Researcher: The target is a VapC toxin family PIN domain ribonuclease: MILYTDTSALIKRYIGESGSSDVVAWIREADLIGVSIITRAEAGATFSRLHRSGIIDTTTAELLLKEFRLHWPSYMRLRINENLVATAESLAWQYGLRGYDAVHLASAVIWQESLGETVILATYDRQLWGAAALVGLEVLPHQL

The starting minibinder is: FDFDNRDDVFLFLDYLEKNHPPKRRFVRYLRRKLEETGDLEWFRRMLRAFLRVEDFDFSLIFR

In silico complex, binder last:
């Protein structure tokens, strides 16, 4: 299984919440795990928000950041170039996506084309999930 | 390494796994698929795709 995760899915590896057991299982079963290069910034923003809102304390936030940084080199970190953003612009227009959702969708589509192998998109964002299904990607979870 | 030679490809995979631990998952995937199929053209395609999507310093492998 070749898995691409957006930030809404990947964060569940680090923050125990609804869907975390599924995400951990998918990551364990995956042969390759792809993310966008922007996912590092998105994850950092997510941990910062949780800390500043009081959901996690400083010690927890630091441990989660350390764990994320430890894993970062093992993710297939997809670059963003002109071709990718042109594809993302088209997808955002066609499916009404936010810019970052369109980047994730474009990344998964282009990665599948490059590999010639099925790439499964994991996301908990309903708009991204719906658009991915419509472009013909396999998506996880099977029901959102 | 001669990527038209099966034995050289497996030596390369052994070298990469030992010297680049974070890429072990990728190496194990390639090894498994090659053991199942023997498809060296597929291997070369996958390696090219990997090098395109990541900023991997290939020169460190061949010093």
């Amino acid at each position: 299984m070749i898995l691409y995760t957006d930030t809404s899915a990947l964060i569940k590896r680090y923050i125990g919440e609804s869907g975390s057991s599924d995400v951990v299982a998918w990551i364990r079963e995956a042969d390759l795990i792809g993310v966008s290069i922007i996912t590092r910034a998105e994850a950092g923003a997510t941990f910062s928000r949780l800390h500043r809102s009081g959901i996690i304390d400083t010690t927890t936030a630091e441990l989660l950041l350390k764990e994320f940084r430890l894993h970062w080199p093992s993710y297939m970190r997809l670059r963003i170039n002109e071709n990718l953003v042109a594809t993302a612009e088209s997808l955002a227009w066609q499916y009404g996506l936010r810019g970052y959702d369109a980047v994730h969708l474009a990344s998964a589509v282009i990665w599948q084309e490059s590999l010639g192998e099925t790439v499964i998109l994991a996301t908990y964002d309903r708009q991204l999930w719906g658009a991915a299904a419509l472009v013909g990607l396999e998506v996880l979870p099977h029901q959102l | 390494f001669d990527f038209d030679n099966r034995d050289d490809v497996f030596l390369f995979l052994d070298y990469l796994e030992k010297n680049h631990p974070p890429k072990r998952r990728f190496v194990r995937y390639l090894r498994r698929k090659l053991e199942e199929t023997g498809d060296l053209e597929w291997f070369r395609r996958m390696l090219r795709a990997f090098l395109r999507v990541e900023d991997f310093d290939f020169s460190l492998i061949f010093r």

Modeller: All structures and binding outcomes here are computed predictions, with no experimental measurement behind them.

Researcher: Would R52E strengthen the binder's grip on the target?

Modeller: No, predicted binding stays roughly where it was, so the starting design remains the incumbent. In binder helix 3, R52 only grazes target R79 and S114. Glutamate hydrogen-bonds to S114, and binder R45 gains a bond to the target L115 backbone. However, binder V53 loses its backbone bond with target R79, and binder E54 leaves target M76. Gains and losses may cancel.

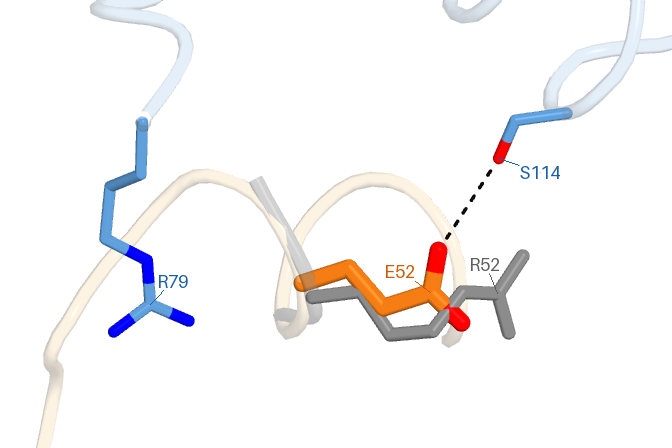
R52E beside target R79 and S114, with the old side chain gray, the new one orange and target residues blue. These views use one predicted model apiece and draw its polar contacts as dashes; some don't hold up in repeat predictions, and the text doesn't count them.

Researcher: I'm thinking about P22K+F56L for the binder. Worth it?

Modeller: Probably not; binding is predicted to fall. Both positions lie in loops, with P22 resting against target P73 and S74, and F56 skimming target R79. The mutant cannot be placed reliably on the target. Losing proline's rigidity may matter, but neither replacement is isolated.

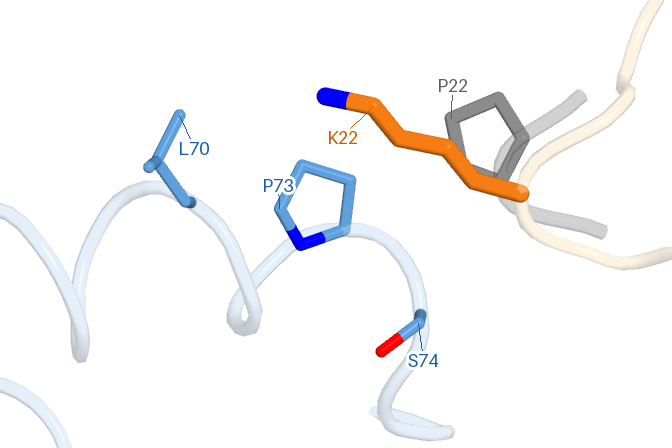
P22K near target L70, P73 and S74.

Researcher: Predict the consequence of R25K+Y29V for target engagement.

Modeller: Much weaker engagement is expected. In binder helix 2, R25 hydrogen-bonds to the backbone of target I27 and A30, while Y29 lies against target D31 and L32. Lysine lacks arginine's forked array of donors, and valine lacks tyrosine's reach. Either could hurt, though there is no dependable mutant complex to inspect.

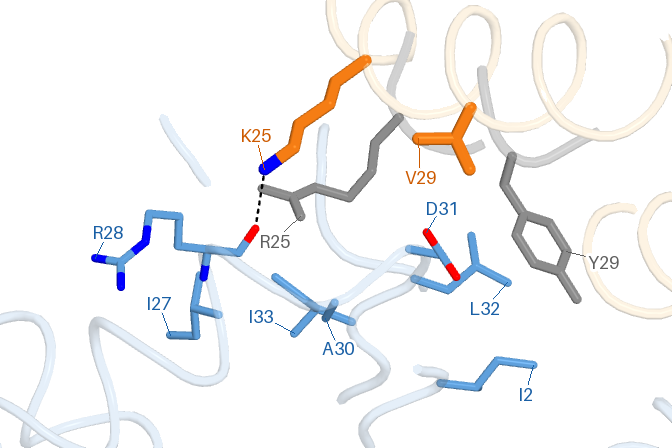
R25K+Y29V with target residues including I27, A30, D31 and L32.

Researcher: Is it true that the W42E+R52K mutant binds more poorly than the incumbent?

Modeller: Yes, its predicted binding is poorer. In binder helix 3, W42 donates a hydrogen bond to target E117, while R52 has only marginal contact. Glutamate at 42 would put like charges together, a plausible cause, but the replacements come as a pair and the mutant's placement is uncertain.

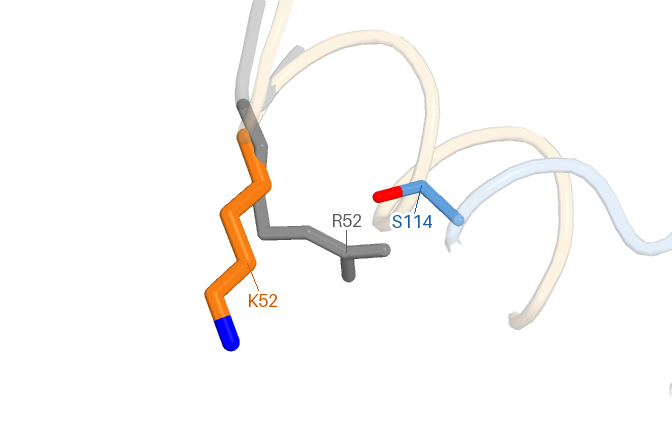
R52K beside target S114.

Researcher: Tell me if V53M compromises binding.

Modeller: It doesn't; it strengthens predicted binding, and this mutant becomes the incumbent. At the end of binder helix 3, valine contacts target L78 and forms a backbone-to-backbone hydrogen bond with R79. Methionine keeps both and also reaches target I110 and W111, suggesting that its longer, flexible side chain fills this hydrophobic patch better. Elsewhere, binder F26 meets target M76, binder R45 bonds to the target L115 backbone, and the backbone of binder L51 bonds to target R79.

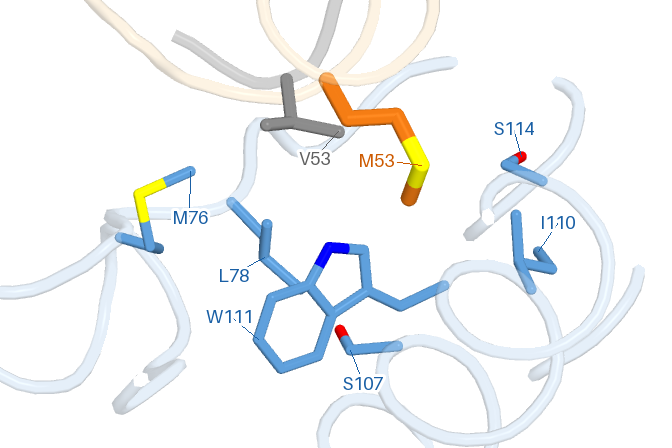
V53M among target residues including L78, I110 and W111.

Researcher: Would you expect K23Q to destabilise the complex?

Modeller: Yes, it is predicted to be much less stable. Binder loop residue K23 hydrogen-bonds to the backbone of target P73 and Y75, despite the nearby positive charge of target R77. Glutamine keeps only the P73 bond. The binder backbone also loses bonds from L51 and R52 to target R79, and from D55 to R77. Lysine's bonding apparently outweighs any repulsion.

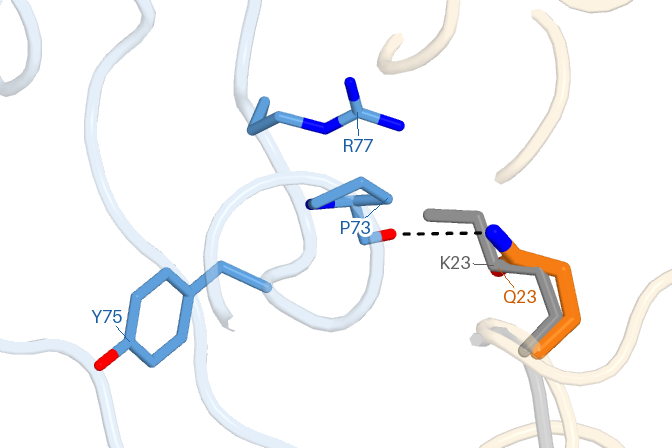
K23Q with target P73, Y75 and R77.

Researcher: Would E54W tighten the binder's hold?

Modeller: No, it weakens the modelled grip. In the loop after binder helix 3, E54 forms a salt bridge with target R77 and hydrogen-bonds to its backbone. Tryptophan loses these, retaining contact with target M76 and a bond from its own backbone to R79. Other contacts rearrange: target E117, for instance, trades binder W42 for Y29 and K33. Aromatic bulk seems a poor substitute for the carboxylate.

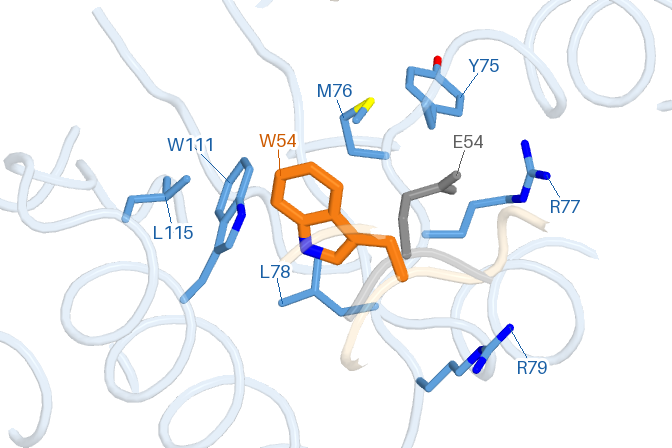
E54W with target residues including M76, R77 and R79.

Researcher: What about D55G? Is that worth making?

Modeller: Probably not; a drop in binding is predicted. In that same binder loop, D55 touches target I37, hydrogen-bonds through its backbone with R77 and forms a salt bridge with R79. Glycine offers only a backbone bond to R79, while binder L51 and R52 lose theirs. Removing the charge and adding flexibility may both loosen this stretch.

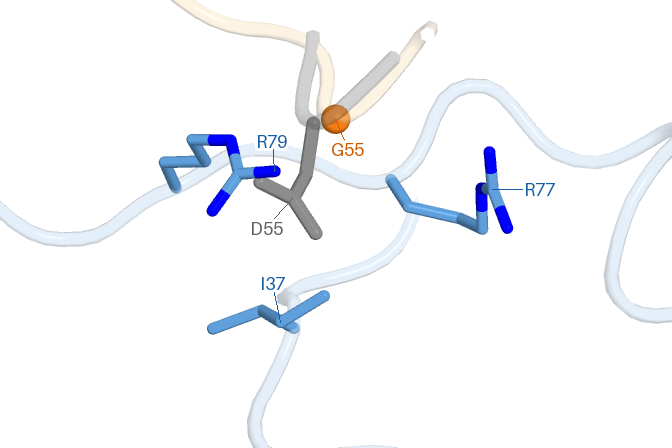
D55G beside target I37, R77 and R79.

Researcher: What does M46F+E54R do to target engagement?

Modeller: Engagement is predicted to be far weaker, with no trustworthy bound arrangement. M46 in binder helix 3 rests on target L115, where a rigid phenylalanine might fit poorly. E54R reverses a charge facing target R77 and R79, so repulsion is plausible, but the blame cannot be apportioned.

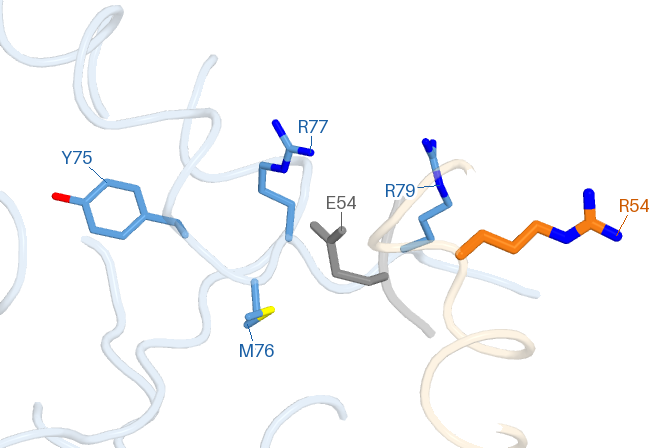
E54R with target Y75, M76, R77 and R79.

Researcher: A colleague thinks the M46Q mutant binds more poorly than the incumbent. Does it?

Modeller: No, it is predicted to bind more strongly and becomes the incumbent, carrying V53M+M46Q. Where methionine leans on target L115, glutamine hydrogen-bonds to that residue's backbone. Binder R45 moves its bonding from there to the backbone of target E113 and S114, while binder R25 swaps contact with target I33 for D31. The end of this target helix probably exposes carbonyls that suit polar donors.

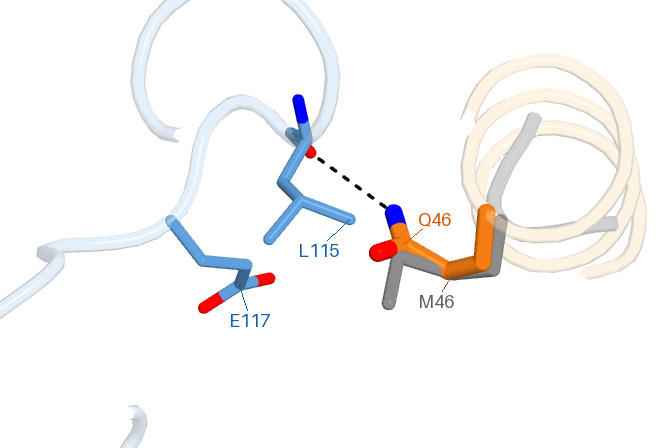
M46Q near target L115 and E117.

Researcher: Tell me whether A49M+F56L compromises binding.

Modeller: Yes, predicted binding is compromised. A49 in binder helix 3 sits against target S114, whereas methionine only brushes target M76 and W111. Leucine at loop position 56 loses the faint contact with target R79. The binder shifts, and its K23 loses the bond to the target Y75 backbone. Crowding at 49 is possible, though F56L may contribute.

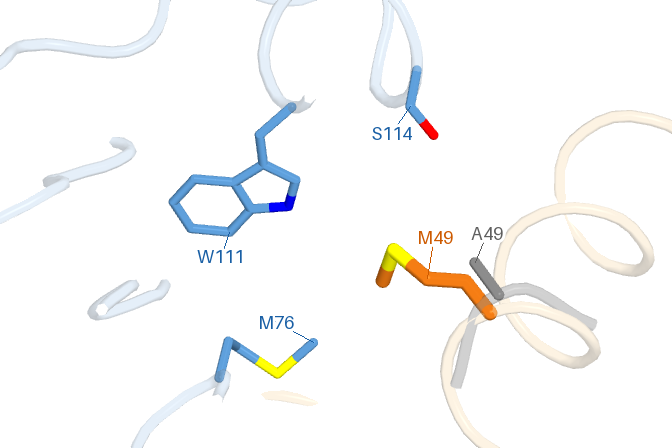
A49M near target M76, W111 and S114, with the old binder laid onto the new pose.

Researcher: Would you expect Y15W+F58D to destabilise the complex?

Modeller: No, the complex is predicted to be stabilised, so both replacements join the incumbent. Position 15 is in binder helix 1 and position 58 in its terminal loop. Neither has lasting contact with the target before or after, so the contacts don't explain the gain, and neither replacement can be credited alone.

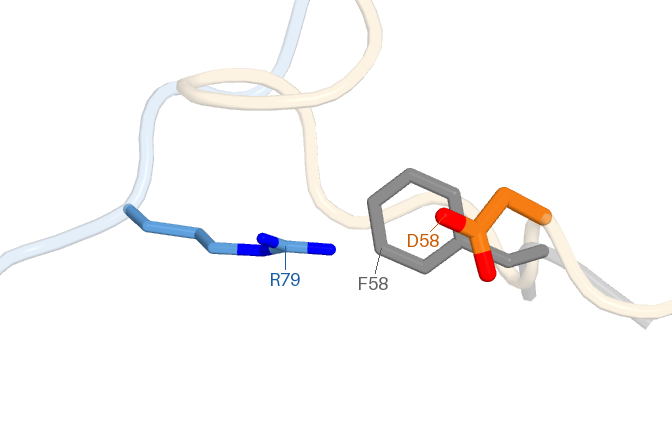
F58D shown with target R79.

Researcher: Would R52W strengthen the grip?

Modeller: No, the predicted grip weakens. In the incumbent, binder R52 hydrogen-bonds through its backbone to target R79. Tryptophan instead lies against target I110. The new hydrophobic contact apparently does not repay what is lost at this end of helix 3.

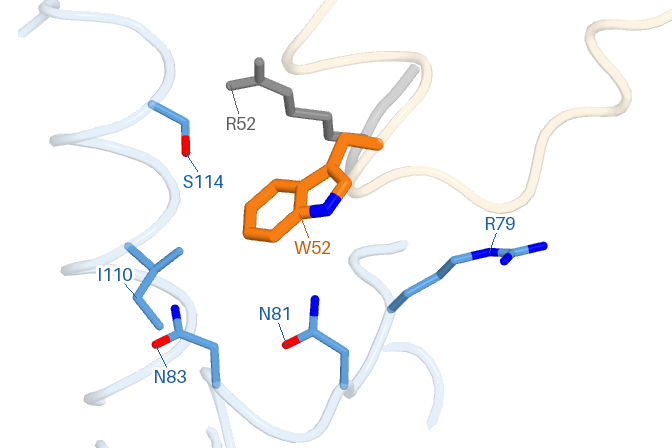
R52W with target residues including R79, I110 and S114.

Researcher: I'm considering K23Q+D55G together. Worth it?

Modeller: Probably not; binding is expected to fall, as with each loop replacement alone on an earlier incumbent. Glutamine again loses the bond to the target Y75 backbone. Glycine gives up target I37, R77 and the salt bridge, scarcely reaching R79. The binder also shifts, and its W42 parts from target E117.

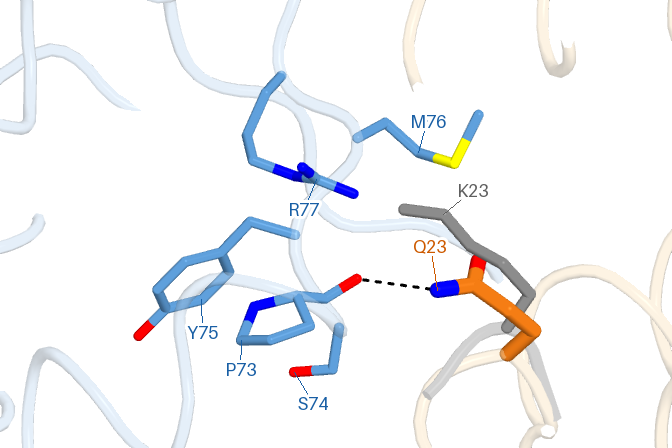
K23Q, from K23Q+D55G, beside target P73 through R77.

Researcher: Predict how K23Q+A49M affects engagement.

Modeller: Far weaker engagement is predicted. Binder Q23 holds the backbone of target P73 but not Y75, and M49 exchanges alanine's close fit on target S114 for glancing contacts with L78, W111 and S114. The binder repositions, its Y29 leaving target D31 for I2, L115 and E117, and its W42 losing E117. Disturbing the loop and helix 3 together may compound the damage.

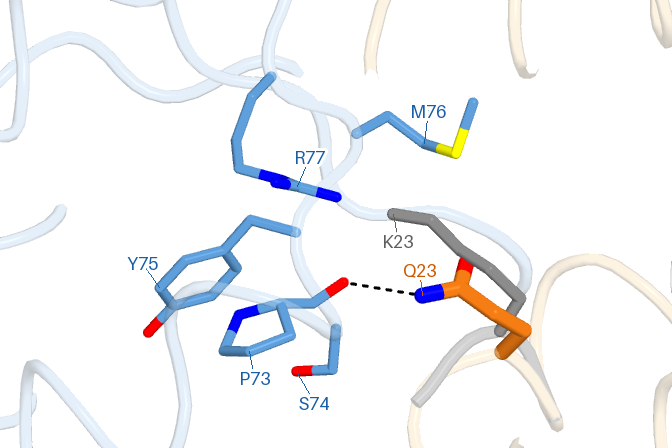
K23Q, from K23Q+A49M, beside target P73 through R77.

Researcher: Is it true that the A49I mutant binds less well than the incumbent?

Modeller: Yes, its computed binding is weaker. Though larger than alanine, isoleucine hardly contacts target S114. Binder Y29 again moves from target D31 to I2, L115 and E117, and binder W42 loses its hydrogen bond. This single replacement supports the inference that helix 3 has little room at position 49.

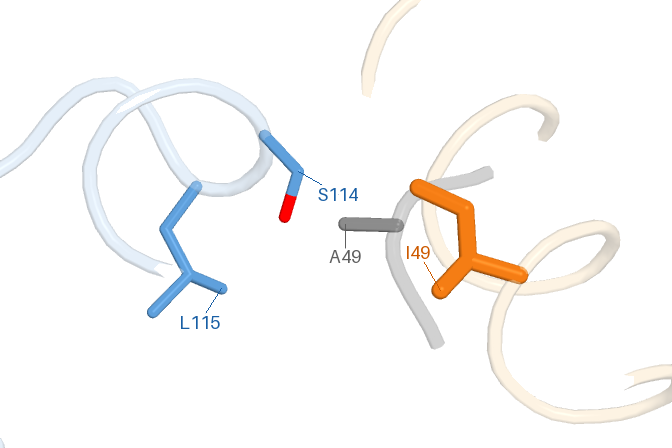
A49I beside target S114 and L115.

Researcher: Which design is best overall?

Modeller: The incumbent carrying Y15W+M46Q+V53M+F58D, which has a confidently modelled interface and is predicted to bind far better than the start: FDFDNRDDVFLFLDWLEKNHPPKRRFVRYLRRKLEETGDLEWFRRQLRAFLRMEDFDDSLIFR

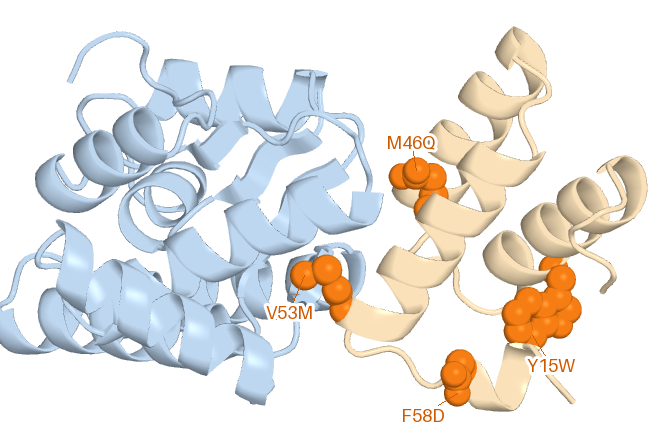
The whole final complex, with the target pale blue, the binder pale orange and side chains that differ from the start as orange spheres.

Researcher: What does this target want from a binder?

Modeller: The predictions favor a long, flexible hydrophobic side chain at binder position 53, reaching target L78, I110 and W111. They favor hydrogen-bond donors facing the target backbone: binder K23 at target P73 and Y75, Q46 at L115, and R45 at E113 and S114. Acidic residues at binder 54 and 55 complement target R77 and R79, supported by bonds from the neighbouring binder backbone.

The best model also keeps binder P22 on target P73, and the binder aromatics F26, Y29 and F50 across target L32 and M76. Binder R25 bonds to the backbone of target I27 and A30, binder R32 pairs with target D31, and binder W42 with target E117. None of these binder residues is changed on its own, so their individual worth is uncertain. Y15W+F58D is favored as a pair, without an evident interface explanation.

The predictions argue against glutamine at binder 23, bulk in place of alanine at 49, tryptophan at 52, and giving up the acids at 54 or 55. Added hydrophobic size appears useful where it reaches a nonpolar patch while leaving the surrounding hydrogen bonds and salt bridges intact.